Mutating a nanobody against a global nitrogen transcriptional regulator

The starting design is a nanobody that sits against strands and loops of the global nitrogen transcriptional regulator from Compsopogonales, possibly just one domain of that protein. Structures and binding outcomes here are computed from models of the complex, not measured.

Target: MYYNHFSLPVDWSVLVHDLNCMSETIVINKGDIILLNNSSLVYINLQGIVAISKRYLSNKFITLYLLTSANCIFFIDNKVNYYLEGKALTSSKLLVVTFKDFINLRTHYQNILGFELNSLMVKLNYIELFANMLYHKNIRNRLINFFLIMCKNFGLIYSSGIMIDFSISHLDIATIIGASRIMVTRILNELKKNL

Starting nanobody: QVQLVESGGGLVQAGGSLRLSCAASERIDSLSVMGWFRQAPGKEREFVAAITRSDGKTDYADSVKGRFTISRDNNKNTISLQMNSLKPEDTAVYYCAAARVQFPSYGPDKFTHWGQGTQVTVSS

Backbone model:
Amino acid sequence: MYYNHFSLPVDWSVLVHDLNCMSETIVINKGDIILLNNSSLVYINLQGIVAISKRYLSNKFITLYLLTSANCIFFIDNKVNYYLEGKALTSSKLLVVTFKDFINLRTHYQNILGFELNSLMVKLNYIELFANMLYHKNIRNRLINFFLIMCKNFGLIYSSGIMIDFSISHLDIATIIGASRIMVTRILNELKKNL
Amino acid sequence: QVQLVESGGGLVQAGGSLRLSCAASERIDSLSVMGWFRQAPGKEREFVAAITRSDGKTDYADSVKGRFTISRDNNKNTISLQMNSLKPEDTAVYYCAAARVQFPSYGPDKFTHWGQGTQVTVSS
């Protein structure tokens, strides 16, 4: 099931203004990192792609999913065993509202509940896809699977093939698939040479 | 939209103490990080201390570690800066700052809400 086609006819700025919601828009540049550890907030992605990762105090790090446009995050766990990081893969715009105000949006606009459900379904789908990708011991196969995931979710269809219309750094790819940047660069150069 | 109002500044002799307070116009639960910056005349604004909402973790500039303590009072909707063993070098305007979203660093560009500042003067 492809849930990225679910859209709400929502101008968030009008909606939060009409309900007198406490909100703030945050612009983050490509490569910027934010910490997603305030359970009083809901983070709504208005534009861009943000990689959501879990970082443990043991320095373990795992990218769980990609937060895309028209999707949101709730942080529910207040324990300090780990924290969530968002790293902007592209220039991104987030709307941040309080959890209390977001519940009020829900009671006034039932489309918001559908939005929440779709966000959860997209998150679960990415978690499953990334788990399958990371099961491969061979880094080449992980990279191929990563590109298949990216093409399925962000690919634009042309007569000559499928193209992704934004760039992802070799370092970001390496972080997501659990490899070194040097290894990713070498494999990409090898694949480019073989067409 | 968030208003921050500092108080507690003043004149003090070297070695003395001051306690700064910062009151927020809205509940500080929605502010992921709050902190203090200072600016001496002709110098750039510099980080002093910060406290996070989620875990209460505190961070300090090296120049004030062991002398300054930042704290948070959710009931009064305030943060405070206890400044002990003050030096003439601590003379500056002290600004309360807040950000709704936490970044991994404490640059002034990472804070979106600022108070008007309170003067602290340390005489020798």

Numbering runs sequentially along each chain, with no antibody scheme. The binder's CDR3 lies along the target's strands, reaching E24 and hydrophobic residues such as I26, I28 and I34. CDR1 and CDR2 meet the target's loop residues M22, N37, N38 and S40. Each round mutates the template, the best nanobody so far.

1. Will F103E in CDR3 let the binder engage the target more strongly? No, far less strongly, the model predicts. The phenylalanine packs against target I28 and I34, while the glutamate variant finds no reliable pose. A charge is probably a poor match for this greasy patch. The template stays.

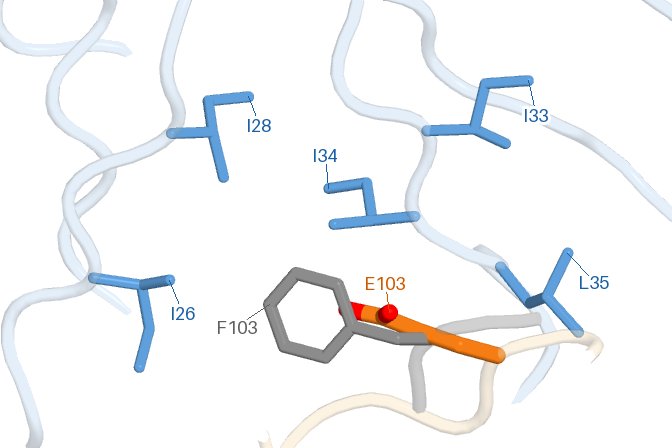
F103E, laid onto the earlier pose, near target I28 and I34, with the old side chain gray, the new one orange and target residues blue. Each close-up shows one of several predicted models, with close polar atoms joined by dashes; the text follows the consensus of the predictions, so the two can differ.

2. Does the variant with E26R in CDR1 and R100N in CDR3 lose affinity? Yes, the predicted loss is large. Binder position 26 leaves target M22, and the neutral N100 still touches target E24 but cannot keep the salt bridge. The pose shifts, and hydrogen bonds to target N38 and S40 disappear. Neither mutation can be blamed alone, and both are dropped.

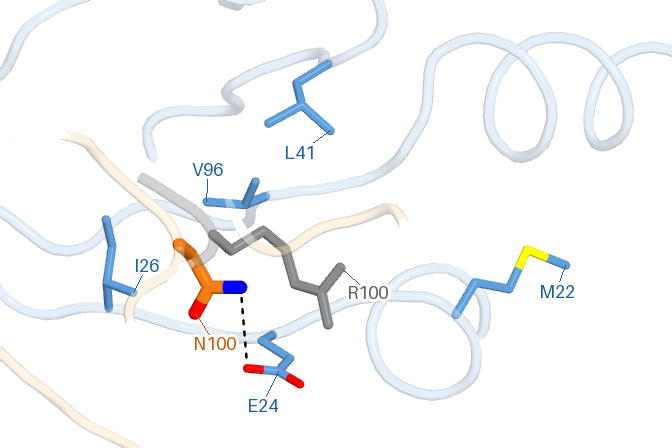
R100N with target E24, I26, L41 and V96.

3. How would E26F on its own change the interaction? It would weaken it, according to the model. Glutamate and phenylalanine both rest against target M22, so the contacts leave the loss unexplained. The template keeps E26.

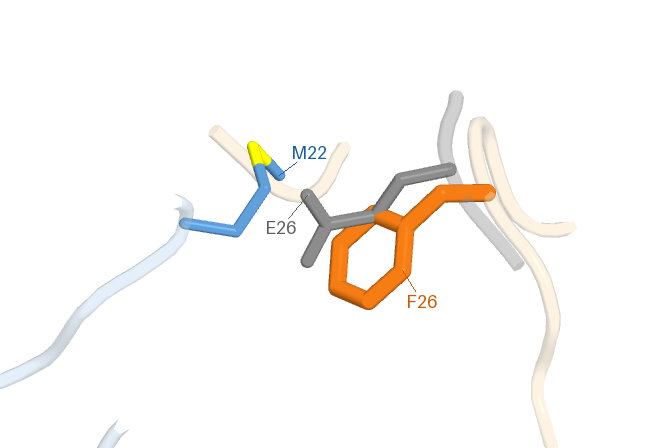
E26F beside target M22.

4. Do E26V and, in CDR3, V101T affect binding? They don't appear to in the prediction. The binder's V26 loses touch with target M22. Its T101, shaped much like valine, still packs on target I26 and I34, and trades target V96 for packing and a hydrogen bond with Y43. The changes may be individually mild or may cancel. The template is unchanged.

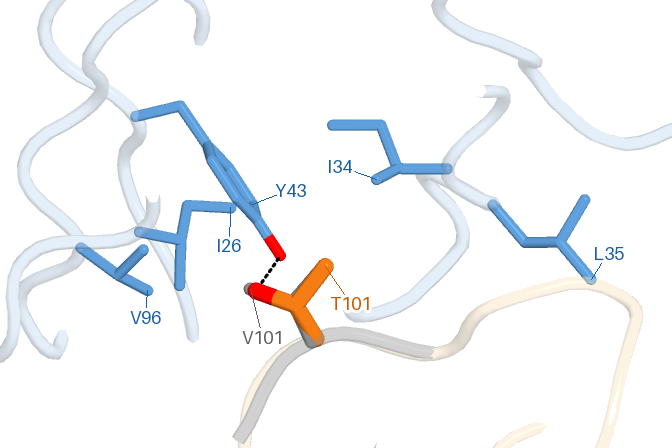
V101T among target I26, I34, Y43 and V96.

5. Is the variant with R53T in CDR2 and T112R in CDR3 worse at binding than the template? No, it is predicted to be better. Binder position 53 gives up its hydrogen bond to target S40. At 112, threonine's hydrogen bond to target E24 becomes a salt bridge with packing, and the arginine also hydrogen-bonds to the backbone of target T25. That long, positive side chain is the likelier source of the gain, though it is not tested alone. Both mutations enter the template.

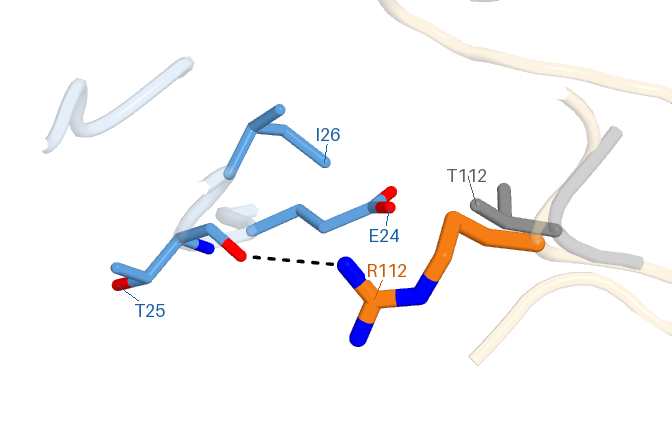
T112R with target E24, T25 and I26.

6. Are S30T and S32A, both in CDR1, expected to enhance or reduce affinity? They are expected to reduce it. In the current template, both serines only graze the target around N38 and L41. The binder's T30 gains packing on target T98, while A32 remains loosely engaged. Losing the hydroxyl at 32 may matter, but the contacts show no clear cause. Neither is kept.

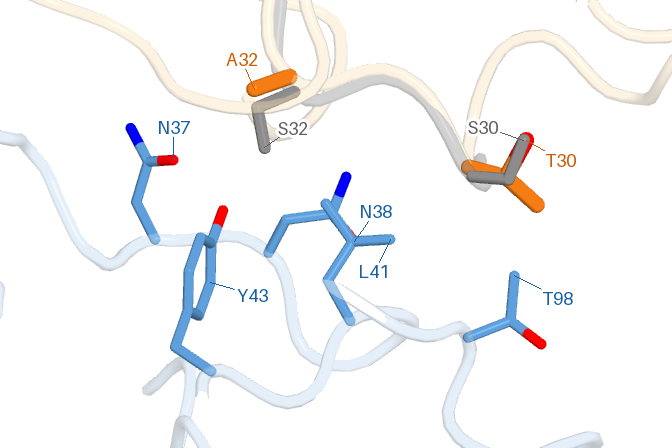
S30T and S32A near target N38, L41, Y43 and T98.

7. Will S32A with R100K let the binder engage more strongly? No, less strongly in the model. The binder's A32 again makes only glancing contact. K100 preserves the salt bridge to target E24 and adds contacts with target V96 and Y43, but binder E26 leaves target M22 and binder D29 loses its backbone hydrogen bond to target N38. S32A appears in both this round and the previous one, making it a suspect without isolating it. The template stands.

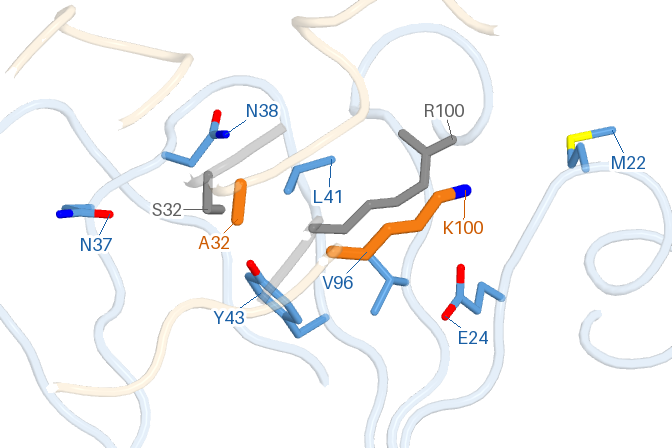
R100K and S32A with target E24, N38, Y43 and V96.

8. Does the S30Y variant lose affinity? No, it gains predicted affinity. Where serine hardly reaches the target, tyrosine packs against target M22, S40 and T98. The large ring seems to cover surface that a small side chain leaves unused, and as the only mutation it earns the credit. Y30 joins the template.

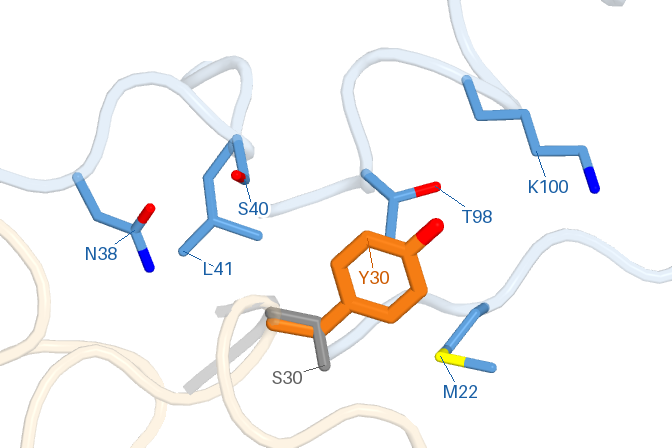
S30Y with target M22, S40 and T98.

9. How would S32H, together with P104W in CDR3, change the interaction? The prediction is that they would weaken it. The binder's S32, which hydrogen-bonds to target N38 in this template, becomes a histidine that packs along target L36 to N38 and bonds to Y43. W104 keeps proline's contact with target I33 and extends to L35, Y83 and E85. However, binder Q102 loses its hydrogen bond to target N37. The added bulk may disturb the fit, and the pair is discarded.

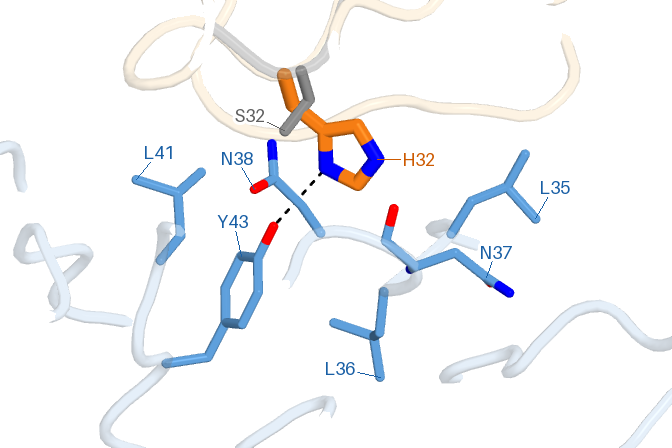
S32H beside target L36, N37, N38 and Y43.

10. Do Y30H and L31R in CDR1 affect binding? They seem to: predicted binding weakens sharply. In the template, Y30 packs on target M22, S40 and T98, and L31 just brushes target N38. The variant has no dependable pose, so its contacts cannot show whether the smaller, more polar ring or the new charge is responsible. The template is retained.

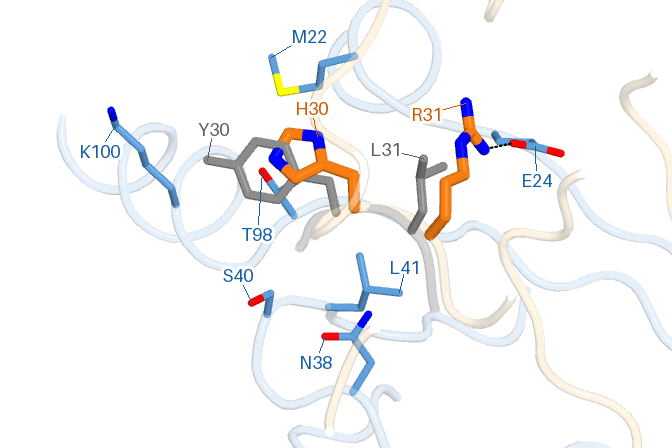
Y30H and L31R near target M22, N38, S40 and T98.

11. Is the S32T variant worse at binding than the template? No, they are predicted to be comparable. Threonine keeps serine's hydrogen bond to target N38, packs against that residue and adds a bond to target Y43, while binder F103 loses contact with target I28. A small side chain with a hydroxyl seems sufficient here. S32 remains.

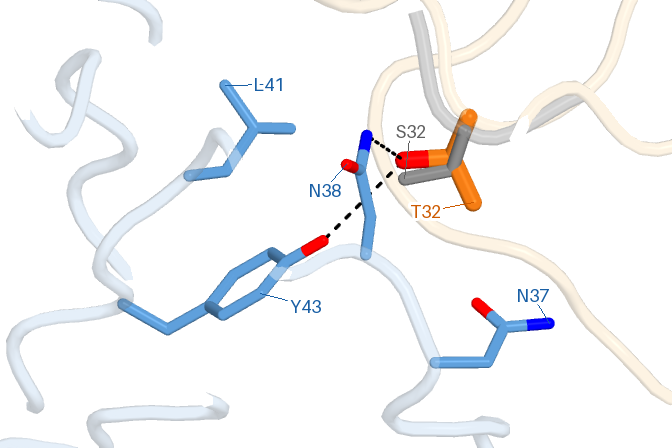
S32T with target N38 and Y43.

12. Is L31P expected to be affinity-enhancing or affinity-reducing? It is expected to be reducing. Leucine and proline both merely skim target N38. Elsewhere, binder F103 loses contact with target D32, but other contacts form, so the interface gives no clear explanation. Proline may constrain CDR1 unfavorably. The template keeps L31.

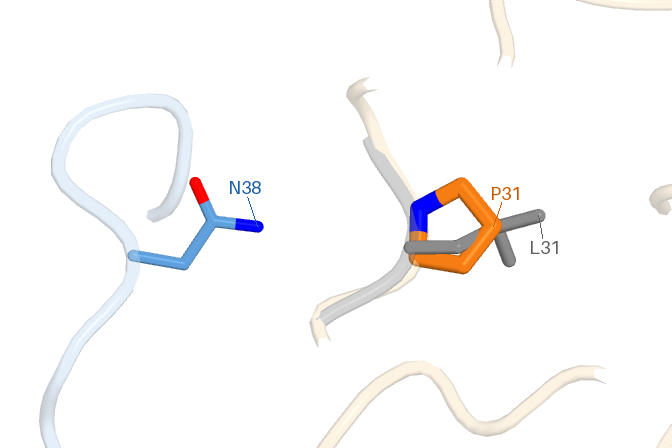
L31P next to target N38.

13. Will S54A in CDR2 with R100S let the binder engage more strongly? No, the computed binding is weaker. The binder's A54 packs on target N38 but lacks serine's hydrogen bond to the target N37 backbone. S100 exchanges the salt bridge with target E24 for a hydrogen bond and adds contacts with target V96 and Y43, while CDR1 contacts rearrange. Either lost polar interaction could contribute. Neither mutation is carried forward.

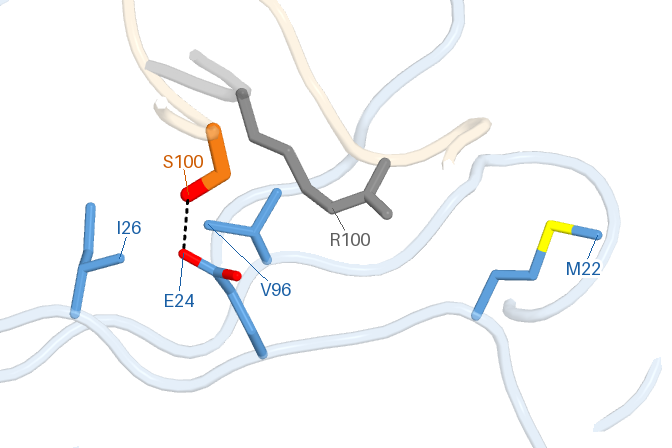
R100S with target E24, I26 and V96.

14. Does the F103H variant lose affinity? Yes, a great deal is lost in the prediction. Phenylalanine packs on target I28, D32 and I34. Histidine keeps only D32 of these, and the binder adopts a different pose. Together with F103E, this suggests that the site needs a hydrophobic side chain and that a ring alone is not enough. F103 stays.

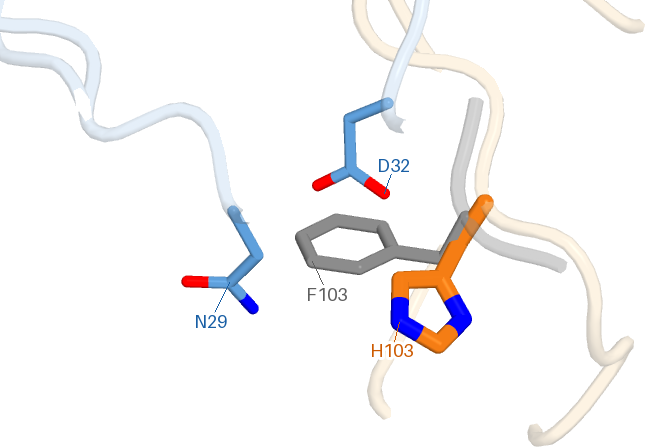
F103H near target N29 and D32, with the old binder laid onto the new pose.

15. How would D55S in CDR2 and P104S change the interaction? They would strengthen it, the model predicts. Binder position 55 makes no lasting target contact before or after. S104 keeps the packing on target I33 and adds a backbone-to-backbone hydrogen bond with it, plausibly because serine has the backbone NH that proline lacks. Binder F103 also reaches target I26, and binder K110 forms a salt bridge with target D32. Tryptophan has that NH too but shows no such bond in round 9, so size may matter, and D55S may contribute. Both enter the template.

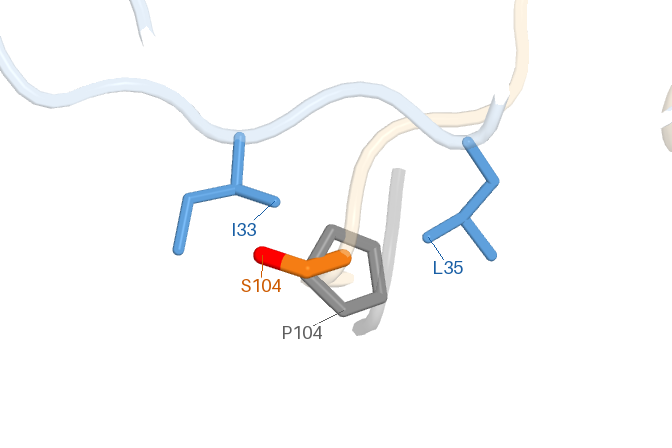
P104S beside target I33 and L35.

This last template is the best design overall. It carries S30Y, R53T, D55S, P104S and T112R, and is predicted to bind far better than the start, with a confidently modeled interface.

Final nanobody: QVQLVESGGGLVQAGGSLRLSCAASERIDYLSVMGWFRQAPGKEREFVAAITTSSGKTDYADSVKGRFTISRDNNKNTISLQMNSLKPEDTAVYYCAAARVQFSSYGPDKFRHWGQGTQVTVSS

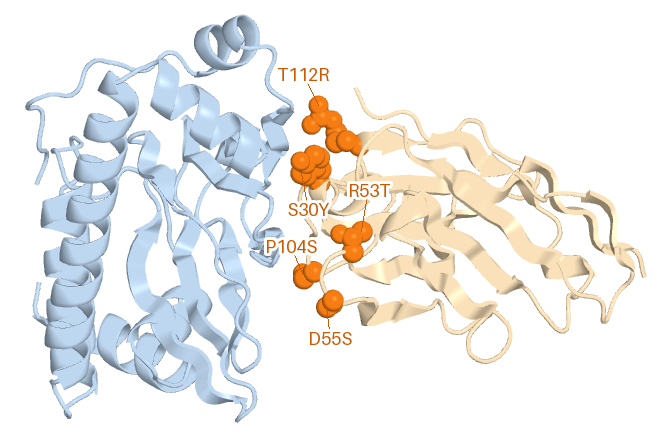
The final complex, with the target pale blue, the binder pale orange and side chains that differ from the start as orange spheres.

The predictions favor a CDR3 that covers the target's hydrophobic strands, with binder V101 on target I26, I34 and Y43, and above all binder F103 on target I26, I28 and I34. Beside them, binder Q102 and a small S104 pair backbones with target L35 and I33. The target's acidic residues suit positive partners: binder R100 and R112 at E24, supported by H113, and binder K110 at D32. At the target's loops, the models favor tyrosine at binder position 30, serine or threonine at 32 to bond with target N38, and the retained S54 at target N37.

The clearest thing to avoid is a charged or polar replacement for binder F103. E26F and L31P also lower predicted affinity on their own. Replacing binder R100 or Y30, or putting alanine or histidine at 32, looks unfavorable too, though only paired mutations test this. Extra contacts alone do not ensure a better prediction.